Client: The target is the PurS subunit of phosphoribosylformylglycinamidine synthase from Dadabacteria bacterium: MKQFSVKIEVKLKPVVLDPQGKAVLNALSGLGFSGVSDARVGKIVELTMEGASADEVGRKADEMCRKLLSNPVIEDSSVEITEK

The starting minibinder is: SSYSPAAASFLDVLFMTGNLDIIGEAFDENIGRFTKYDRKVLEELFSDYIKNNKKAIKEGKEVEYAKKSVKLYEERLKKLKALN

Predicted starting complex, target first:
């Protein structure tokens, strides 16, 4: 059985309101950083997974995104798989 | 201004998952402790999410998820507005 590193990036779609980004932007302004007009916050989920192949692990990772890790309407996700 | 602990707890869930059952449960567990500021921020956020999900429905994208999402957020938006 092989081990894989799986990196899942999840980002809000560009037009979607981002309260975390707004909070970051406000905090940067309060710390004296100027010239910042926008901030967007995403997440990275890194998994160590066992599987027979990258294809199998990729299908499982896509299912994890659909069921839990990503909101398909407001977010874009991408999956990078590396055999260990 | 900043979020109360209850709103911060709900937002952590909202930002970590796209699972509508988990999101709805977290909202229901925390709404009783939201401040006026929390409710104002969440009203704006939920309105934006409803807009994006209704657009997805019109475009035939993720329709079943988007319909469930609209129902979830519209019901809870009404609860937020009733407390103001």
């Amino acid at each position: 059985m092989k081990q894989f590193s799986v990196k899942i990036e999840v980002k809000l779609k560009p037009v979607v309101l981002d309260p975390q980004g707004k909070a970051v932007l406000n905090a940067l302004s309060g710390l004296g950083f100027s010239g910042v007009s926008d901030a967007r916050v995403g997440k990275i989920v890194e998994l160590t997974m066992e599987g027979a192949s990258a294809d199998e692990v990729g299908r499982k990772a896509d299912e994890m995104c659909r069921k839990l890790l990503s909101n398909p309407v407001i977010e874009d996700s991408s999956v990078e798989i590396t055999e260990k | 201004s900043s979020y109360s602990p209850a709103a911060a707890s709900f937002l952590d869930v909202l930002f970590m998952t796209g699972n509508l059952d988990i999101i709805g449960e977290a909202f229901d567990e925390n709404i009783g402790r939201f401040t006026k500021y929390d409710r104002k921020v969440l009203e704006e956020l939920f309105s934006d999410y409803i807009k994006n999900n209704k657009k997805a429905i019109k475009e035939g994208k993720e329709v079943e998820y988007a319909k469930k999402s609209v129902k979830l957020y519209e019901e809870r938006l009404k609860k937020l507005k009733a407390l103001n």

Where do they meet?

Consultant: Mainly along two stretches of the target, V15 to Q20 and K67 to I74, both largely loop, plus K43 on a strand. Binder residues 15 to 19 pack and form hydrogen bonds there, while helices 3 and 4 cover the target's L17, P19 and N71 to I74. All structures and effects described here come from computer prediction, without measurement.

Client: What does Y65F do? In binder helix 4, Y65 hydrogen-bonds to the target's N71 and rests against N71, P72 and V73.

Consultant: The variant scores about level with the start, which we keep. F65 loses the hydrogen bond but retains the packing, suggesting that the ring matters more than the hydroxyl.

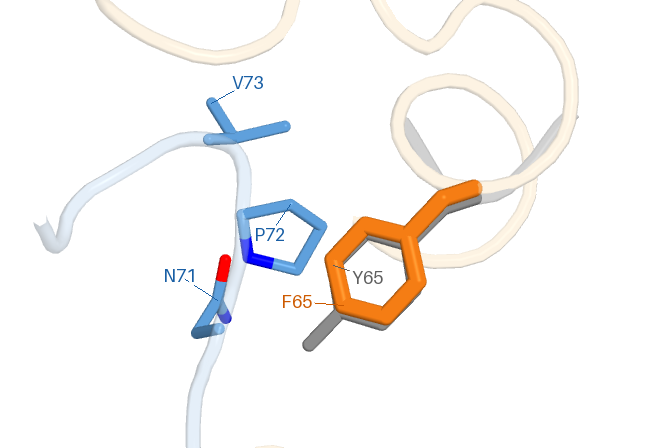
Y65F beside the target's N71, P72 and V73, with the old side chain gray, the new one orange and target residues blue. Here and below, any dashes link polar atoms that lie close in one sampled model; the discussion ignores those that don't recur across predictions.

Client: And Y3F, M16L and T17V together? Binder Y3 grazes the target's P19, M16 makes a backbone hydrogen bond to K43, and T17 packs against L68 and hydrogen-bonds to its backbone.

Consultant: This variant underperforms in silico. F3 has no lasting contact, L16 keeps its bond, and V17 packs without bonding. Losing threonine's hydroxyl may be the cost, though the three replacements cannot be separated.

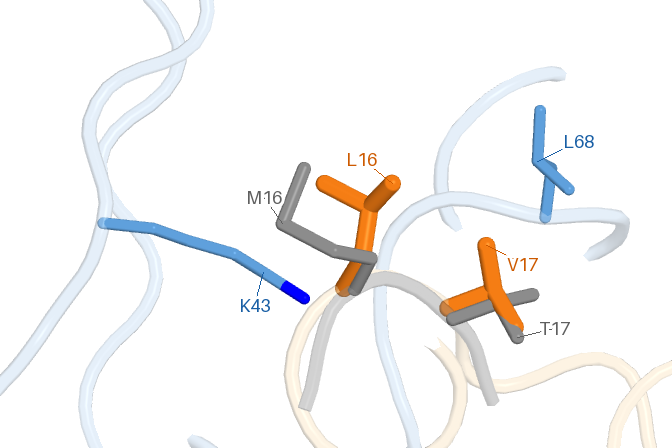
M16L and T17V with the target's K43 and L68.

Client: What about A66E? That alanine in binder helix 4 just brushes the target's V73.

Consultant: The predicted effect is strongly negative, and no reliable binding arrangement emerges. There may be too little room for a larger side chain.

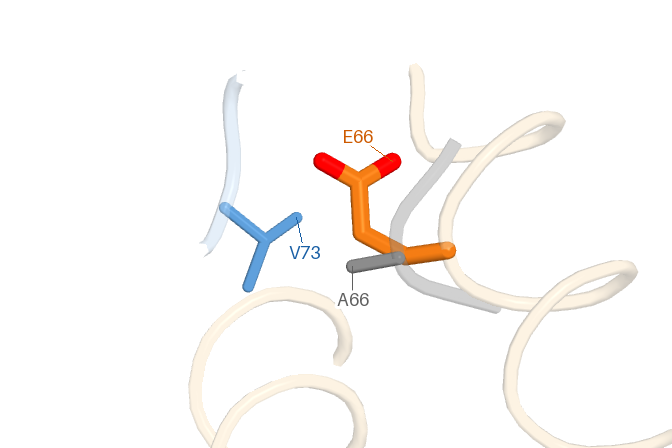
A66E near the target's V73.

Client: L45, in binder helix 3, rests against the target's P19. How does L45F fare?

Consultant: It scores far below the start, leaving the binder's placement uncertain. Aromatic rings often pack well on proline, but this position may not accommodate one.

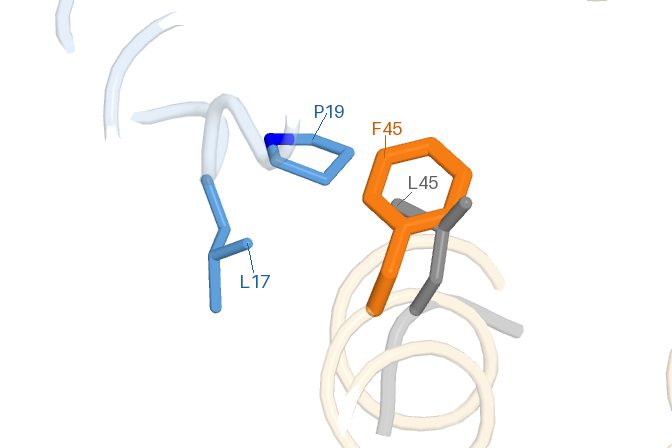
L45F with the target's L17 and P19.

Client: Suppose we combine D48Y, N53D and Y65F. In binder helix 3, D48 touches the target's L17 and hydrogen-bonds to its backbone, and N53 packs against V73. Y65 sits on N71 to V73, bonding to N71.

Consultant: That is predicted to strengthen binding, making it the best design so far. Y48 keeps the backbone bond and spreads over the target's V16, L17 and P19. D53 only skims V73, and F65 packs without its bond. Binder N52 gains contact with I74, while F15 leaves P19 and E44 leaves L17. Tyrosine covering a nonpolar patch is a plausible explanation, but its contribution is not isolated.

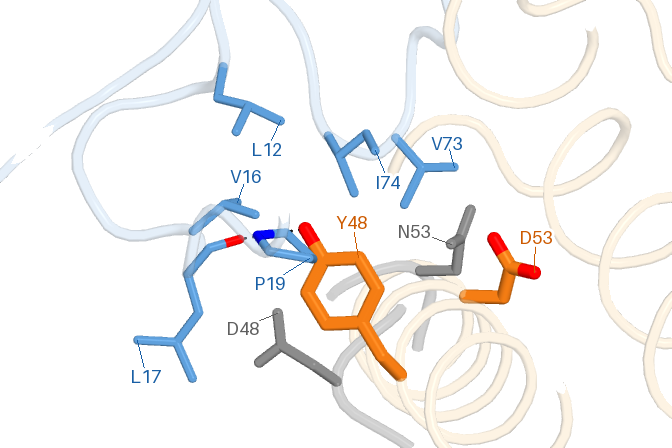
D48Y and N53D with the target's V16, L17, P19, V73 and I74.

Client: From there, what about F65I, replacing the ring that lies on the target's N71, P72 and V73?

Consultant: It underperforms badly in silico, with no dependable model of the complex. Since tyrosine and phenylalanine both serve, this surface probably wants a flat ring that branched isoleucine cannot imitate.

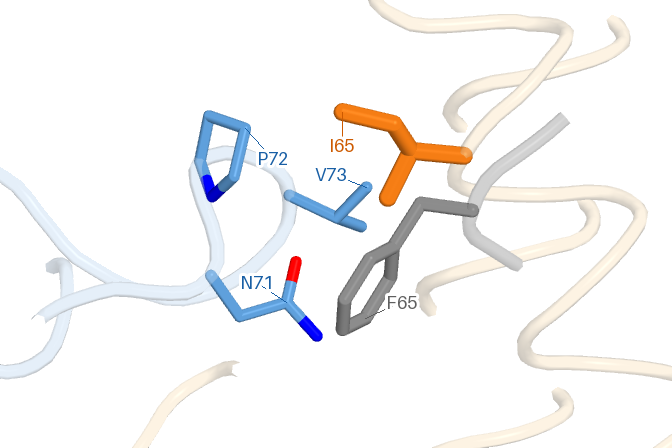
F65I against the target's N71, P72 and V73.

Client: How about A66L, at the binder alanine that lightly touches the target's V73?

Consultant: Binding is predicted to weaken sharply, and the docking becomes uncertain. Charged and nonpolar replacements both fare poorly, which points to size as the problem.

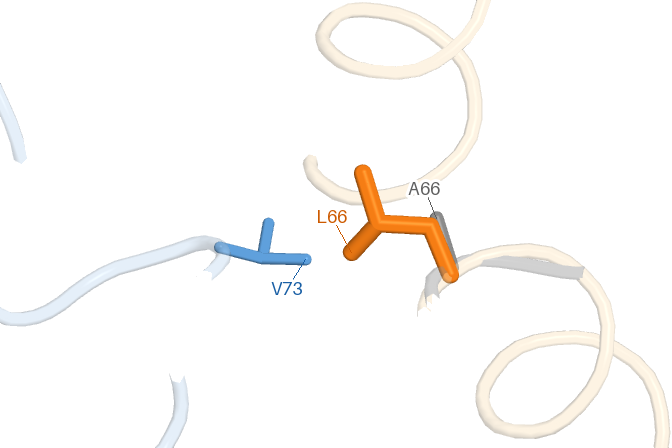
A66L near the target's V73, overlaid on the earlier design's pose.

Client: Binder D53 also has only a glancing contact with the target's V73. What does D53L do?

Consultant: It scores far below the best design so far and yields no trustworthy pose. A nonpolar neighbor evidently does not guarantee that leucine will fit. The position may prefer a small polar residue, such as aspartate or the original asparagine.

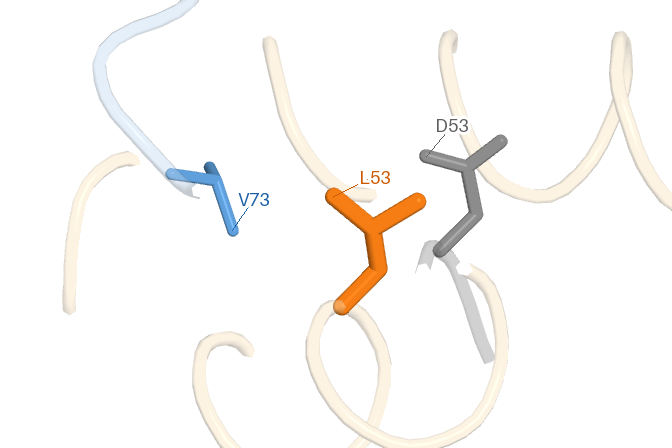
D53L beside the target's V73.

Client: Take I22V, L45M and D53N together. I22, in binder helix 2, brushes the target's L68, L45 packs against P19, and D53 skims V73.

Consultant: The predicted effect is large and negative, with no settled placement. Each change looks conservative, and the responsibility cannot be assigned to any one.

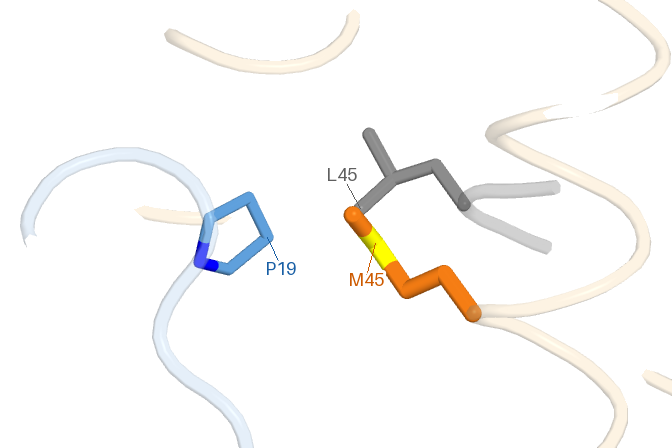
L45M next to the target's P19.

Client: And I22L alone, at that light contact with the target's L68?

Consultant: This variant outperforms the best design so far in silico and replaces it. L22 still only brushes L68. Binder F15 regains the target's P19, while L45 loosens from P19 and Y48 leaves V16 and P19. The helices may settle differently, but these contacts do not explain the gain.

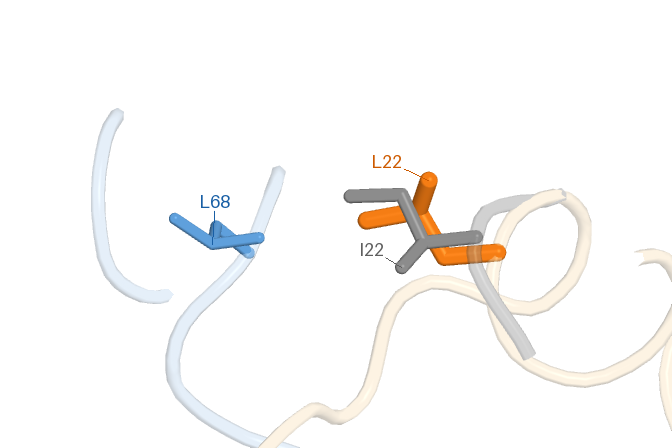
I22L near the target's L68.

Client: G18, in a binder loop, forms a backbone-to-backbone hydrogen bond with the target's L68. What happens with G18A?

Consultant: The variant scores far lower. A18 keeps the bond and even adds contact with the target's S70 and N71. Glycine adopts backbone angles that are costly for other residues, so even a methyl group may strain or crowd this loop.

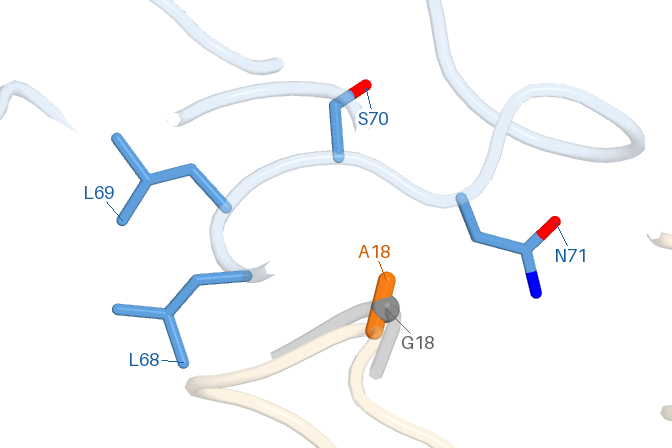
G18A with the target's L68, L69, S70 and N71.

Client: What about N19P, Y48E and D53N? Binder N19 touches the target's L68 and hydrogen-bonds to the K67 backbone. Y48 packs on L17 and bonds to its backbone, and D53 grazes V73.

Consultant: Together they are predicted to weaken binding greatly, and no credible pose remains. Proline cannot donate a hydrogen bond and glutamate lacks tyrosine's ring, so either could contribute.

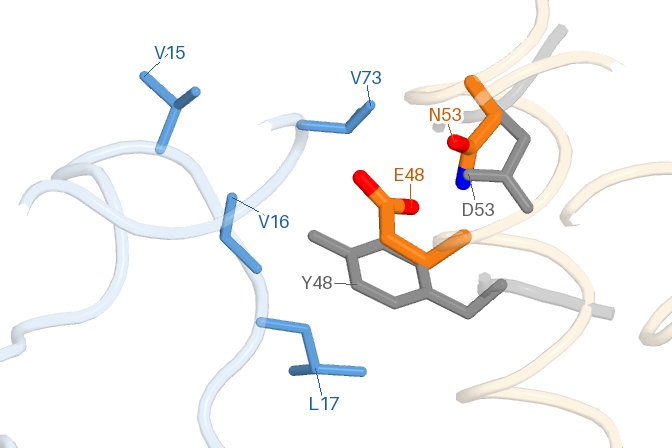
Y48E and D53N with the target's V15, V16, L17 and V73.

Client: Y37, in binder helix 3, has no consistent contact with the target. What is the effect of Y37F?

Consultant: The prediction is essentially unchanged, so we keep tyrosine. F37 also stays clear of the target, presumably leaving the hydroxyl little role at the interface.

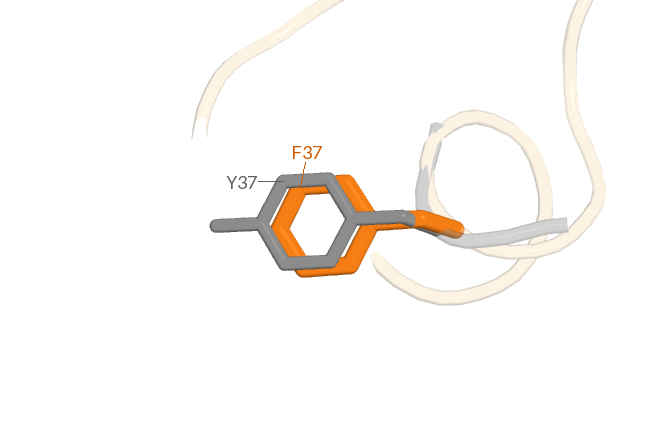
Y37F, with no target residue near enough to draw.

Client: N52, on the same binder helix, packs against the target's I74. How does N52V do?

Consultant: The predicted effect is positive, and this becomes the best design so far. V52 only lightly touches the target's V73 and I74, and binder A56 loses its packing on V73. Valine may suit these nonpolar neighbors better than an amide does, although such faint contacts leave that uncertain.

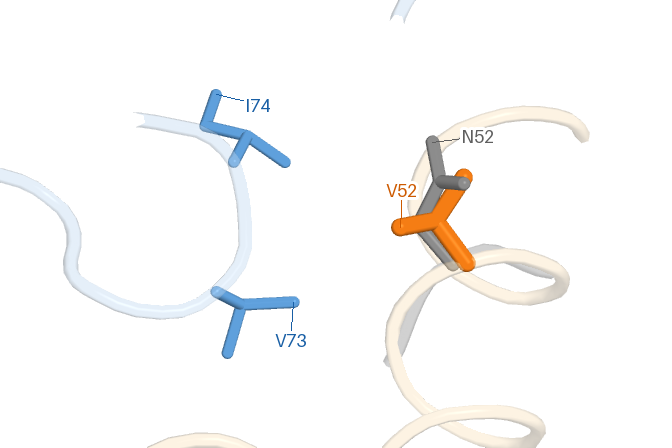
N52V beside the target's V73 and I74.

Client: Consider G18H, L22I and Y48W. Binder G18 bonds to the backbone of the target's L68, L22 brushes that residue, and Y48 packs and bonds at L17.

Consultant: The combination underperforms heavily in silico, without a reliable pose. It removes the glycine, undoes a favorable replacement and enlarges the ring at 48, so tryptophan cannot be judged separately.

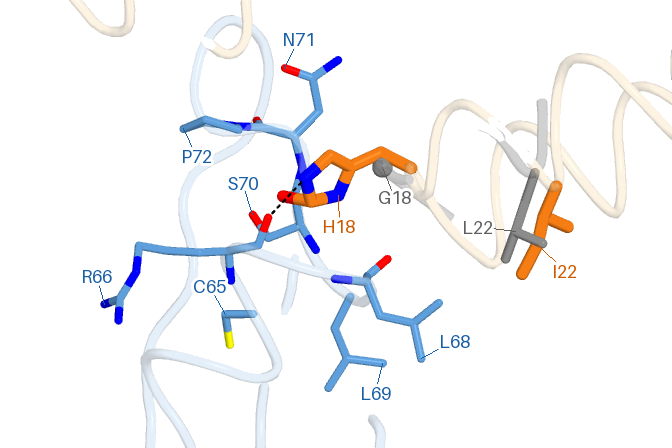
G18H and L22I with the target's C65, R66 and L68 to P72.

Client: What does G18H do by itself to that backbone link with the target's L68?

Consultant: It scores far below the best design so far. The link survives, and H18 touches the target's S70, N71 and E75, hydrogen-bonding to E75. Binder E62 also reaches V73, but M16 loses its bond to K43 and N19 its packing on L68. The new side chain seems to disturb the surrounding loop.

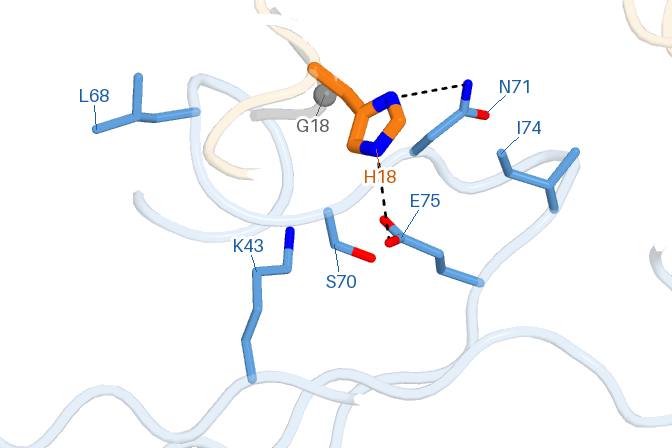
G18H with the target's K43, L68, S70, N71, I74 and E75.

Client: And L45H, E62R and A66V? Binder L45 now just grazes the target's P19, loop residue E62 rests on P72, and A66 brushes V73.

Consultant: The predicted effect is strongly negative, and the binder has no clear placement. Enlarging residue 66 fits the earlier pattern, but the histidine or the charge reversal could also matter.

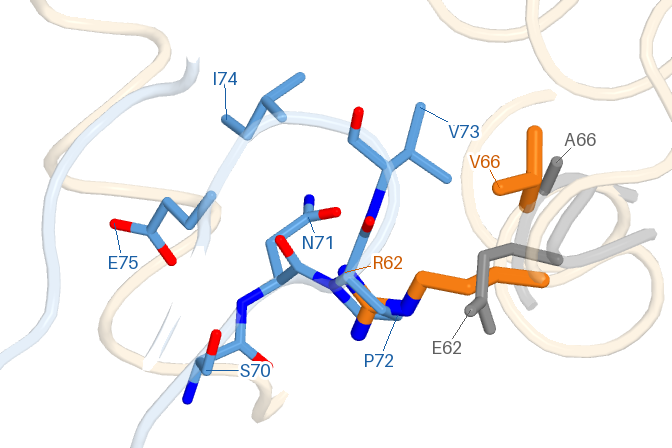
E62R and A66V with the target's S70 to E75, overlaid on the earlier design's pose.

Client: How does G18P fare, given the binder glycine's backbone bond to the target's L68?

Consultant: It is predicted to weaken binding severely, leaving no convincing pose. Proline restricts the backbone and lacks an amide hydrogen, both likely liabilities in this loop.

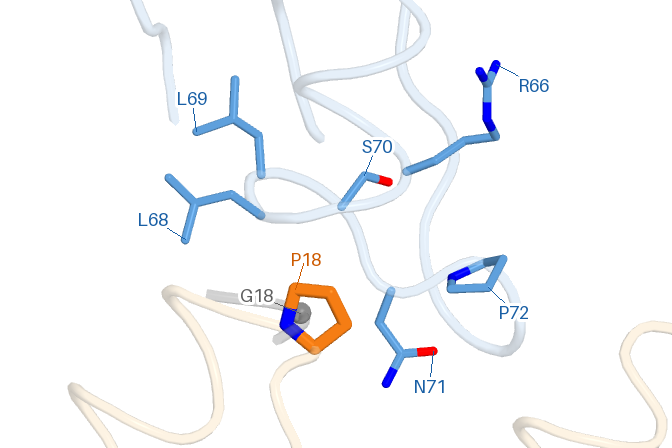
G18P with the target's R66 and L68 to P72.

Client: Which design comes out best overall?

Consultant: The one carrying I22L, D48Y, N52V, N53D and Y65F. It scores far above the start, and its interface is predicted with confidence. Its sequence is: SSYSPAAASFLDVLFMTGNLDLIGEAFDENIGRFTKYDRKVLEELFSYYIKVDKKAIKEGKEVEFAKKSVKLYEERLKKLKALN

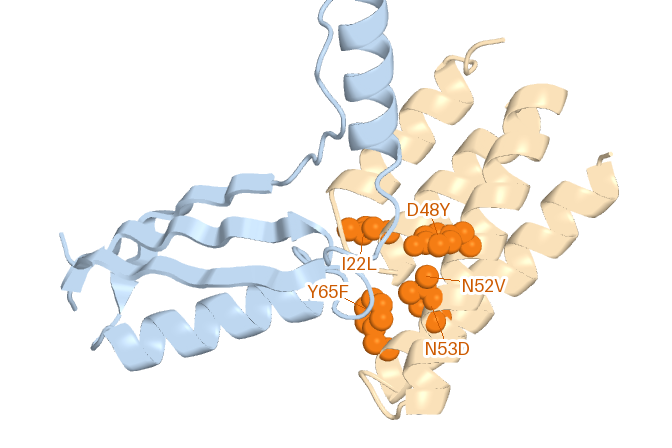
The final complex, with the target pale blue, the binder pale orange and side chains that differ from the start as orange spheres.

Client: What does this target want from a binder?

Consultant: The predictions favor a segment that hydrogen-bonds closely to the target: binder M16 to K43, T17 and G18 to the L68 backbone, and N19 to the K67 backbone. Glycine is clearly preferred at 18, while the case for T17 and N19 rests on combined replacements.

Around that segment, they favor rings on largely nonpolar surfaces: binder F15 on the target's P19 and Q20, Y48 packing and bonding at L17, and phenylalanine or tyrosine at 65 over N71 to V73, with E62 alongside on P72. At the edges, they favor leucine at 22 and 45, valine at 52, a small polar residue at 53 and alanine at 66.

They argue against adding a side chain at binder position 18, bulk at 66, phenylalanine at 45, leucine at 53 or isoleucine at 65. Extra contacts alone are a poor guide to predicted binding here.